Changing a nanobody against a four helix bundle protein

A phenylalanine stood out in the target's helical binding site, an aromatic ring among polar and charged neighbors that two of the starting nanobody's loops reached. The target was a four helix bundle protein from Mangrovibacterium, or possibly one domain of it. All structures and changes in binding described here were predicted by computation, and none was measured.

Target sequence: MTTPDQINFRNEMKIRLRTFVLDLLKMTEQIPYSQESKTLKAQLIRSGSSVYANYRAACRARSRNEFFAKLSIVVEEADETEMWLDLLILSEISNNDQTKRLHNESLEILKIMATARKNSN

Starting nanobody: DVQLQESGGGSVQAGGSLTLSCTASGLDFWLYEMGWYRQAPGKERELIATIQVMMFIKYKDSVQGRFIITRDNTGDNTKSTVTLQMNRLKPEDTAVYYCNTYDILTDEETWGQGTRVTVSS

Structure prediction before any mutation:
């Protein structure tokens, strides 16, 4: 059962994730082309977009068990998104302040989603 | 820094009711878990009730059905008030009750100064 406070949280979280995806697109657009950067950008955009898409699906879950299962996918995609950002930084393909800010944001998103998954069990 | 203001408490006969209130201010409270712990003389502090991330609620088994925790945030989420309605109080509920906040991103905790509840038989 969804309360008014849960609805407000879900809406705020959707906005945060949408902003995150939009910022990933802006950041990756600035990366100079190379075979390596092309691969990392594509993987990052796929996983980051999937965090947002699967979170929206989790918000439509009709049971606690369904929410837990959908949120598990969100956690997996958030973890992968953090990894691609980490690799961009460590490889020096993109290691500016914008990329580091997005990496920190991905860590926060992962922590939030993992905690929520645990609490929904 | 998080600031906590506790109120409520006092003395009541067994079977009575009391309401505790805790207002936290300082940060975005959608990402903080909030609730109450209690400590009776000679015992360890124990969890009574919390409102967790995504508004999941957890109670100590012995208070389930008697205690009701609710949370009300300001529209901008800079203040959060958590209320513990304690019904059908028993002498075993006698303790100092502490409001607690937990920041899931930093693992920082903030504790209230404590509110004494005394239940006479």
């Amino acid at each position: 059962m969804t309360t008014p406070d849960q609805i407000n949280f879900r809406n705020e979280m959707k906005i945060r994730l949408r902003t995150f995806v939009l910022d990933l697109l802006k950041m990756t657009e600035q990366i100079p082309y190379s075979q390596e950067s092309k691969t990392l950008k594509a993987q990052l955009i796929r996983s980051g977009s999937s965090v947002y898409a699967n979170y929206r699906a989790a918000c439509r879950a009709r049971s606690r068990n369904e929410f837990f299962a959908k949120l598990s996918i969100v956690v997996e995609e958030a973890d992968e998104t953090e990894m691609w950002l980490d690799l961009l930084i460590l490889s020096e393909i993109s290691n500016n302040d914008q990329t580091k800010r997005l990496h920190n944001e991905s860590l926060e998103i992962l922590k939030i989603m993992a905690t929520a998954r645990k609490n929904s069990n | 820094d998080v600031q906590l203001q506790e109120s409520g408490g006092g003395s009541v006969q067994a079977g009575g009711s009391l309401t505790l209130s805790c207002t936290a201010s300082g940060l975005d409270f959608w990402l903080y878990e909030m609730g109450w712990y209690r400590q009776a003389p000679g015992k360890e502090r124990e969890l009574i009730a919390t409102i967790q991330v995504m508004m999941f609620i957890k109670y100590k088994d012995s208070v389930q059905g008697r205690f009701i925790i609710t949370r009300d945030n300001t529209g901008d989420n800079t203040k959060s008030t958590v209320t513990l309605q304690m019904n059908r109080l028993k002498p075993e509920d006698t303790a100092v009750y502490y409001c607690n906040t937990y920041d899931i991103l930093t693992d920082e905790e903030t504790w209230g100064q404590g509110t004494r509840v005394t239940v006479s038989s």

Residues were numbered sequentially along each chain, not by an antibody scheme. Each design was made from the best one so far, called the parent, and compared with it. All changes were in the binder, mostly in its loops CDR1, CDR2 and CDR3.

1. W30L replaced a CDR1 tryptophan that lay against the target's Asn8, Phe9 and Glu12. The change was predicted to weaken binding, and the starting design remained the parent. The leucine variant could not be placed reliably on the target, so its contacts were unknown. A smaller side chain without a ring may have covered this helix less well.

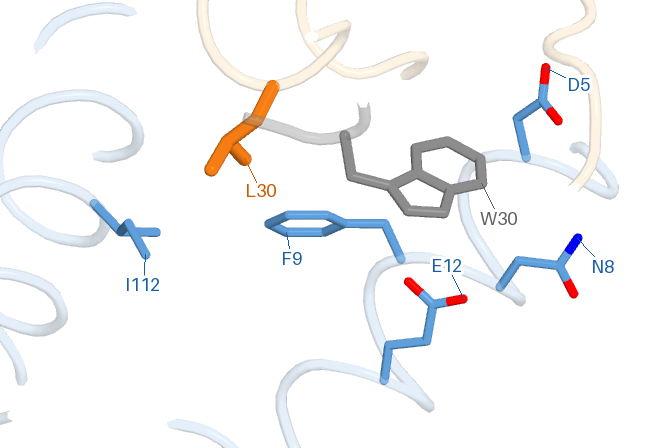
W30L is shown near the target's Asn8, Phe9 and Glu12, with the old side chain gray, the new one orange and target residues blue, as in all the close-ups. Throughout, dashed lines are the polar contacts of just the one model drawn; only those that persist from model to model count as bonds in the text.

2. W30F was paired with V53I in CDR2. The tryptophan had touched the target's Asn8, Phe9 and Glu12, while the valine had met Thr115 and hydrogen-bonded through its backbone to Asn119. Predicted affinity was higher, and both changes were kept. Phe30 contacted the target's Phe9, Glu12 and Met13, and Ile53 reached Phe9, Ile112, Thr115 and Ala116. The binder's Leu31 also met Phe9. Fuller nonpolar packing around that ring probably helped, though neither change could be credited alone.

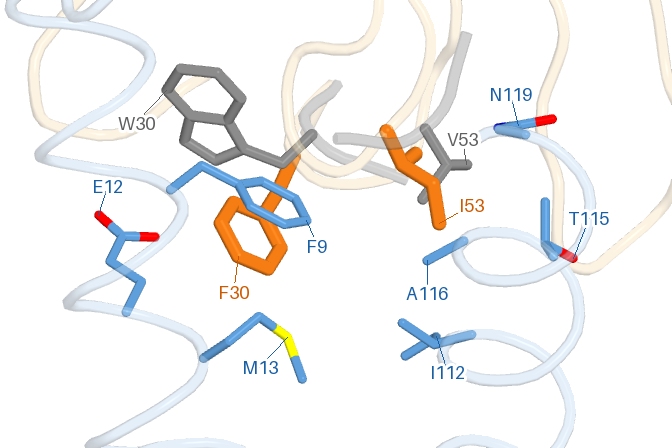
W30F and V53I are shown with the target's Phe9, Met13, Ile112, Thr115 and Ala116.

3. E33D in CDR1 and Q52R in CDR2 altered two neighbors of the target's Asn119: the glutamate had hydrogen-bonded to it and the glutamine had rested against it. The pair was predicted to weaken binding greatly and was dropped. No dependable model of the complex emerged. Aspartate may have been too short for the bond, or arginine too bulky for the space.

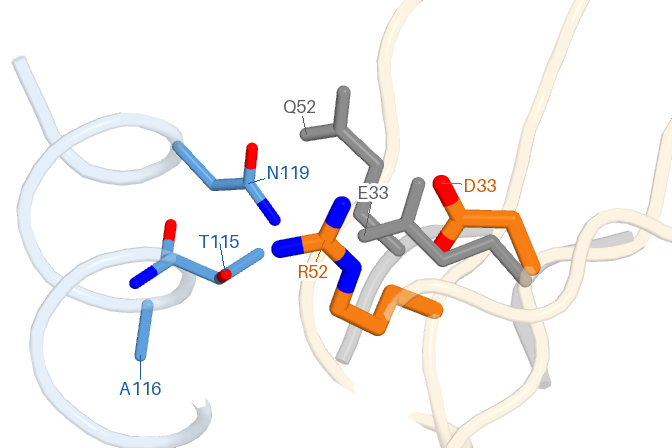
E33D and Q52R are laid onto the parent's pose near the target's Thr115, Ala116 and Asn119.

4. M55G and I57L both fell in CDR2. The methionine had touched the target's Asp5, Gln6 and Phe9, whereas the isoleucine had made no lasting contact. Predicted affinity rose, and this design became the parent. The backbone of Gly55 hydrogen-bonded to the target's Gln6, and Leu57 stayed off the interface. Glycine may have let the loop settle closer, although an indirect effect of the leucine was also possible.

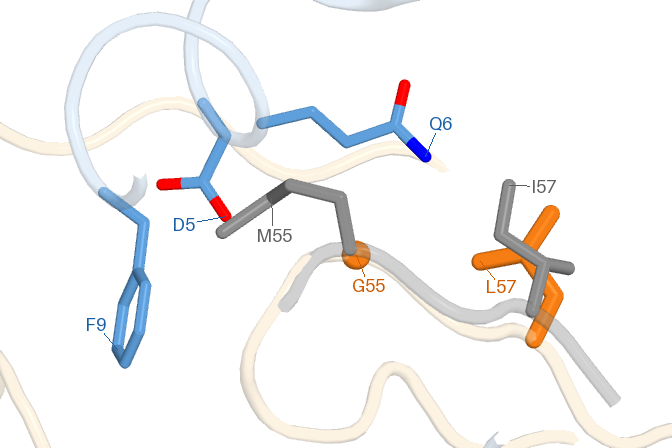
M55G and I57L are shown with the target's Asp5, Gln6 and Phe9.

5. F30Y added a hydroxyl to the ring that met the target's Phe9, Glu12 and Met13, and L105N replaced a CDR3 leucine lying against its Glu108 and Lys111. Predicted affinity was much lower, so the parent stood. Tyr30 lost Met13, and Asn105 kept only a backbone hydrogen bond to Lys111. The binder's Leu31 and Ile104 also lost packing contacts. New polar links, including a salt bridge from the binder's Arg71 to the target's Asp5, apparently could not make up for the lost nonpolar contact.

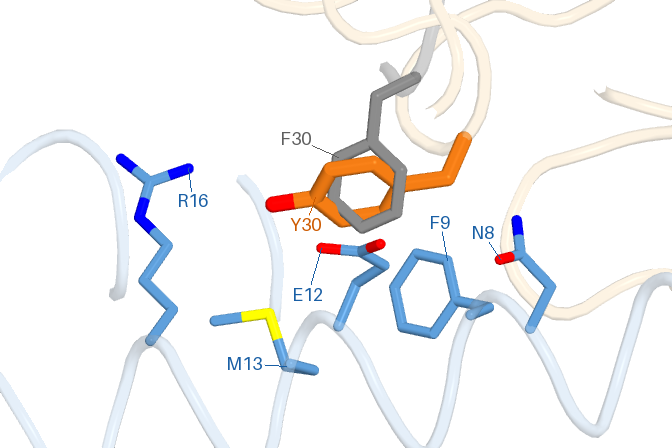
F30Y is shown beside the target's Phe9, Glu12, Met13 and Arg16.

6. F30L removed the ring from the target's Phe9, Glu12 and Met13, while G55N added a side chain where the backbone had bonded to its Gln6. Together they were predicted to weaken binding sharply, and neither was kept. The binder's position was too uncertain to assign contacts. Poorer coverage of Phe9, a less accommodating CDR2 backbone, or both could have been responsible.

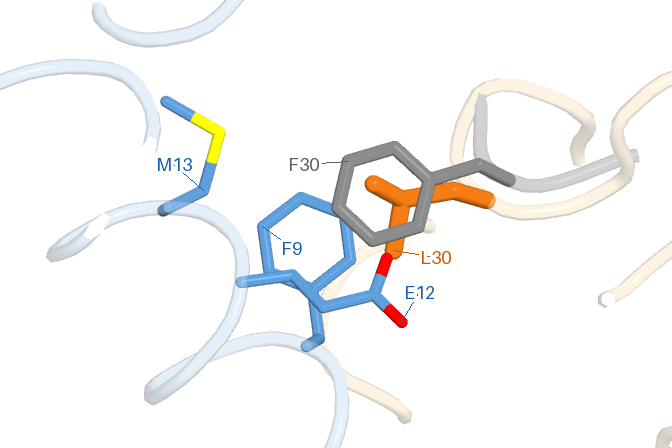
F30L is laid onto the parent's pose beside the target's Phe9, Glu12 and Met13.

7. M54E put a charge in place of a CDR2 methionine that touched the target's Phe9, Tyr55, Phe67 and Ala116. With it came L105M, at the leucine against the target's Glu108 and Lys111. The design was predicted to strengthen binding and became the parent. Both new residues kept those contacts. Glu54 also formed a salt bridge with the target's Arg10, a hydrogen bond to Tyr55 and a backbone bond to Gln6. This largely aromatic pocket thus offered polar partners for a carboxylate, a plausible source of the gain, though the methionine may have contributed.

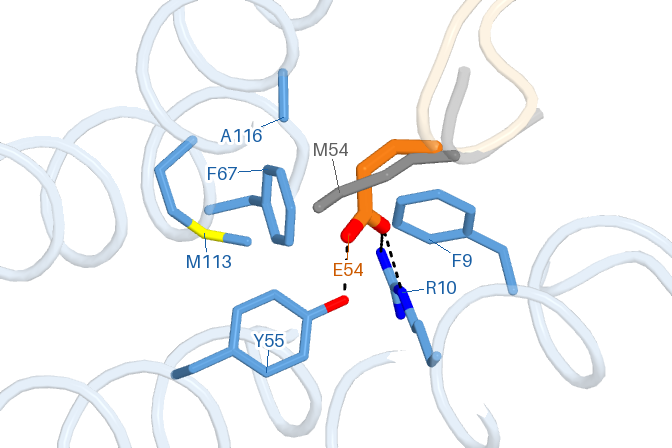
M54E is shown among the target's Phe9, Arg10, Tyr55, Phe67 and Ala116.

8. I53Q changed the isoleucine that touched the target's Phe9, Thr115 and Ala116 and bonded through its backbone to Asn119. Predicted affinity fell steeply, and the isoleucine stayed. The modelling gave no trustworthy arrangement for the variant. An amide was probably a poor match for this mostly nonpolar patch, where it would have shed water with few partners in return.

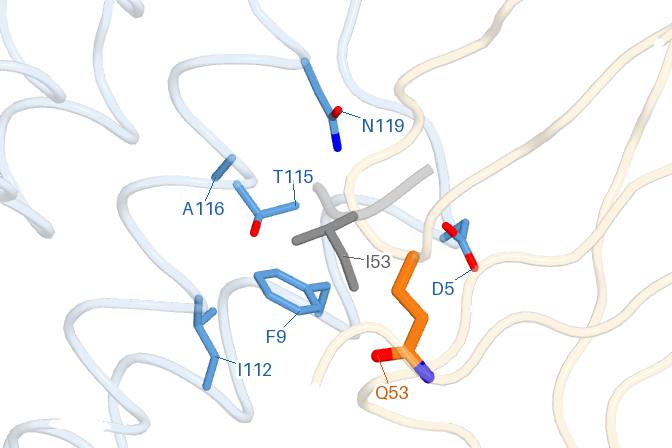
I53Q is laid onto the parent's pose near the target's Phe9, Ile112, Thr115 and Ala116.

9. E54M restored methionine at the position linked to the target's Arg10 and Tyr55, and E109H changed a CDR3 glutamate with no persistent target contact. The combination was predicted to weaken binding greatly and was discarded. Met54 retained the pocket contacts and the backbone bond to Gln6, but lost the salt bridge and the hydrogen bond to Tyr55. His109 remained clear of the target, which made those lost polar links the likelier cause.

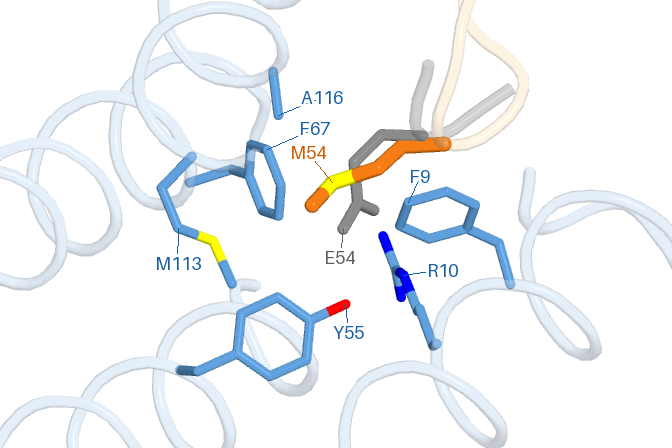
E54M is shown with the target's Phe9, Arg10, Tyr55 and Phe67.

10. F29L in CDR1 was combined with E109H, and neither old residue had held a regular contact with the target. Predicted affinity was higher, and both changes went forward. Leu29 now touched the target's Glu12, while His109 again made no contact. The added contact or a shift in CDR1 may have helped. Histidine was evidently tolerated here, which pointed further to E54M as the trouble in design 9.

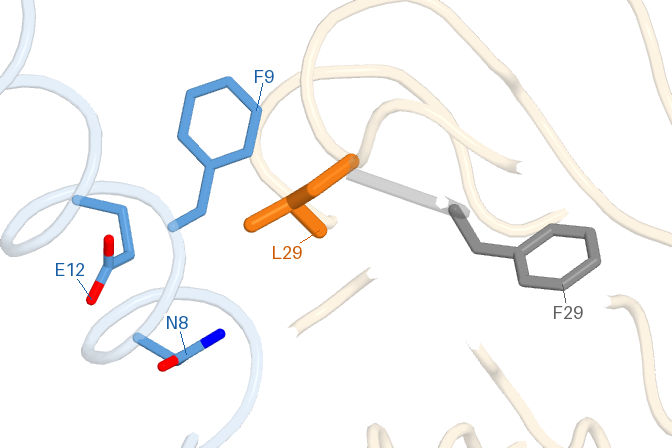
F29L is shown near the target's Asn8, Phe9 and Glu12.

11. L29V shortened the leucine that touched the target's Glu12. This single change was predicted to strengthen binding, giving a new parent. Val29 itself had no stable contact with the target, but the binder's framework Asn77 gained a hydrogen bond to Glu12, while its Ile53 lost touch with the target's Phe9. The contacts did not clearly explain the gain; the smaller residue may have made room for Asn77.

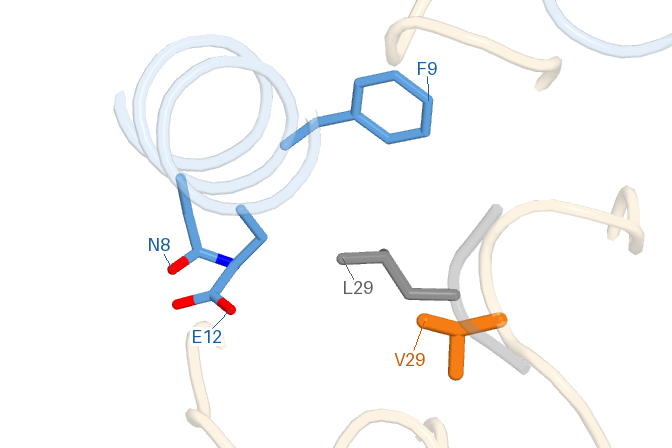
L29V is shown near the target's Asn8, Phe9 and Glu12.

12. G55R and F56Y changed adjacent CDR2 residues. The glycine had only grazed the target's Asp5 and Gln6, and the phenylalanine had lain against its Arg64, Phe67, Asn119 and Ser120. Predicted affinity was far lower, and the parent was retained. No convincing placement was found for the variant. Arginine may have crowded the start of the target's helix, or the added hydroxyl may have fitted poorly.

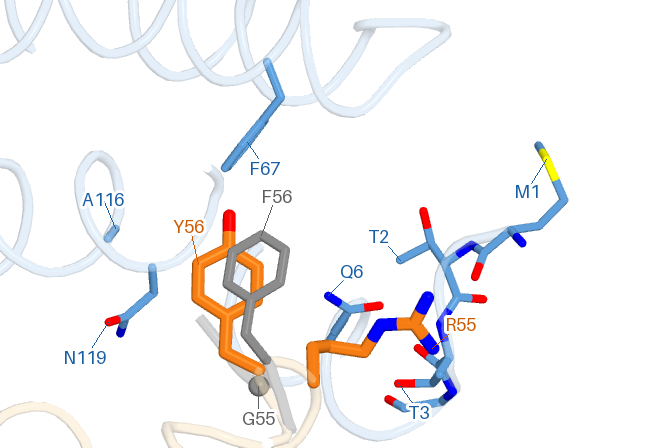
G55R and F56Y are laid onto the parent's pose near the target's Pro4, Gln6, Phe67 and Asn119.

13. F30V and F56Y altered two rings, the first touching the target's Phe9, Glu12, Met13 and Ile112, the second its Arg64, Phe67, Asn119 and Ser120. The design was predicted to weaken binding severely and was set aside. Val30 reached only Phe9 and Met13, Tyr56 lost Phe67, and the binder's Glu54 no longer packed against the target's Tyr55. Both patches appeared to loosen, so the blame could not be divided.

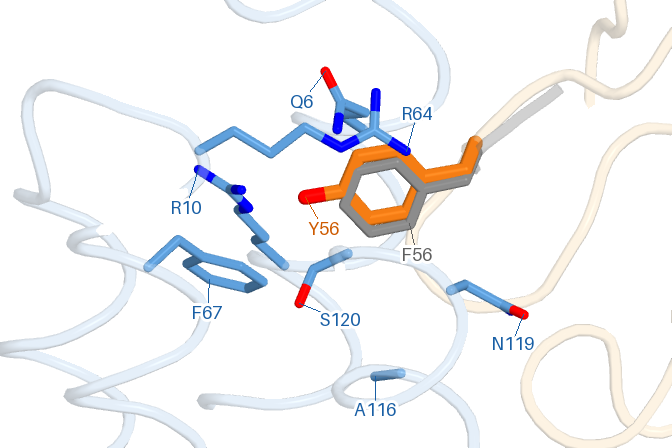
F56Y is shown with the target's Arg64, Phe67, Asn119 and Ser120.

14. F30L and F56K replaced the same rings, one beside the target's Phe9 and Ile112, the other beside its Arg64 and Phe67. Predicted affinity was lower, and the parent stayed. Leu30 kept Phe9, Glu12 and Met13 but missed Ile112, and Lys56 touched only Asn119. The binder's Glu33 lost its bond to Asn119, and its Glu54 lost packing with Tyr55. Leucine seemed a partial substitute for the ring, while lysine may have been repelled by the target's Arg64.

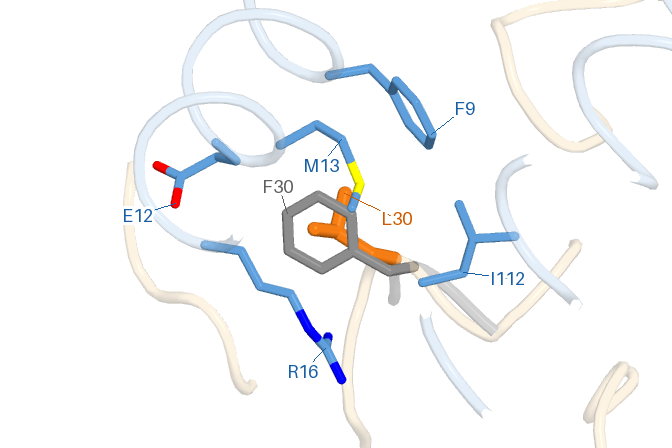
F30L is shown with the target's Phe9, Glu12, Met13 and Ile112.

15. F30A cut the side chain spanning the target's Phe9, Glu12, Met13 and Ile112 down to a methyl group. On its own it was predicted to weaken binding greatly, and it was not kept. The complex could not be modelled with confidence. Because nothing else changed, this was the clearest sign that the position needed bulk, probably to bridge the target's helices.

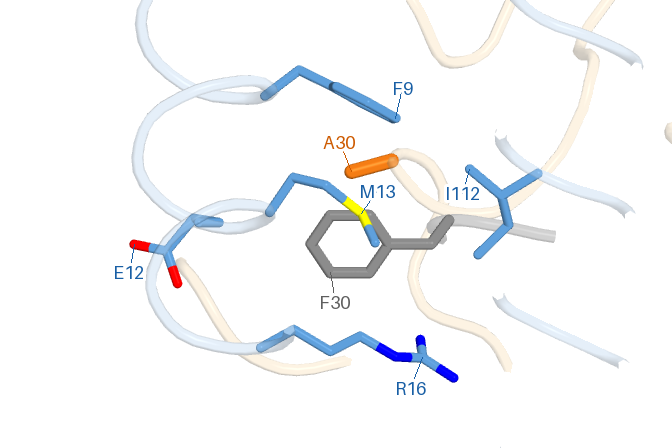
F30A is laid onto the parent's pose near the target's Phe9, Met13 and Ile112.

16. L31R replaced a CDR1 leucine resting on the target's Glu108 and Ile112. Predicted affinity dropped, leaving the parent in place. Arg31 formed a salt bridge with Glu108, but neither it nor the binder's Phe30 retained contact with Ile112. A charge pair that was probably exposed to water seemed to be worth less than the nonpolar packing it displaced.

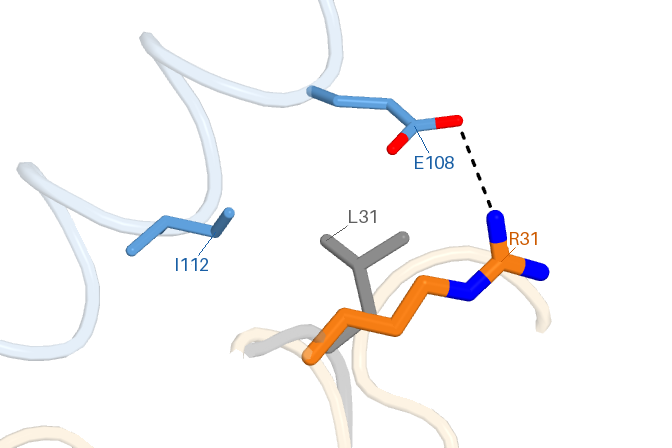
L31R is shown with the target's Glu108 and Ile112.

17. F30S replaced the ring against the target's Phe9, Glu12, Met13 and Ile112, and I51T changed a CDR2 isoleucine that just brushed its Asp5. Predicted affinity was much lower, and both changes were dropped. Ser30 only skimmed Glu12, and Thr51 made no consistent contact. The salt bridges from the binder's Asp28 and Arg71 to the target's Arg16 and Asp5 also disappeared. Given the alanine result, losing the ring was the likelier cause.

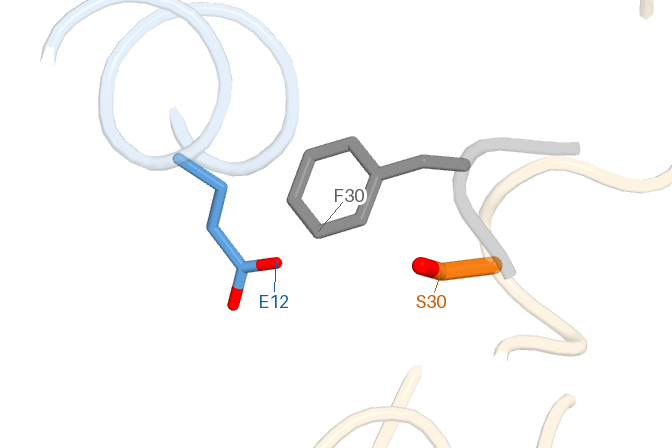
F30S is shown near the target's Glu12, with the old binder laid onto the new pose.

Design 11 was the best overall, with a confidently modelled interface and a predicted affinity far above that of the start. It carried F29V, W30F, V53I, M54E, M55G, I57L, L105M and E109H.

Final nanobody: DVQLQESGGGSVQAGGSLTLSCTASGLDVFLYEMGWYRQAPGKERELIATIQIEGFLKYKDSVQGRFIITRDNTGDNTKSTVTLQMNRLKPEDTAVYYCNTYDIMTDEHTWGQGTRVTVSS

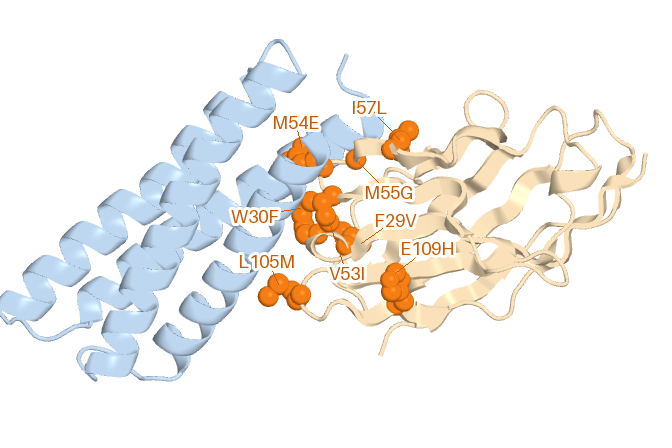
The final complex is shown with the target pale blue, the binder pale orange and the side chains that differ from the start as orange spheres.

The predictions favored a binder that covered the target's nonpolar patch around Phe9, Met13, Ile112 and Ala116. That meant phenylalanine at binder position 30 and aliphatic side chains at 31 and 53. In CDR2, they favored a glutamate at 54 to pair with the target's Arg10 and Tyr55, glycine at 55, and phenylalanine at 56 against its Arg64 and Phe67, although these were only tested alongside other changes. Valine was preferred to leucine at 29.

Around this core, the final model had the binder's Glu33 and Gln52 hydrogen-bonded to the target's Asn119, and its Ile104 and Met105 lying along the helix bearing Lys111. The binder's Asp28, Arg71 and Asn77 paired with the target's Arg16, Asp5 and Glu12, respectively. The predictions disfavored small or polar residues at binder position 30, glutamine at 53 and arginine at 31, as well as designs that added a side chain at 55 or replaced the ring at 56. Charge appeared most useful where it found a partner while preserving the packing around it.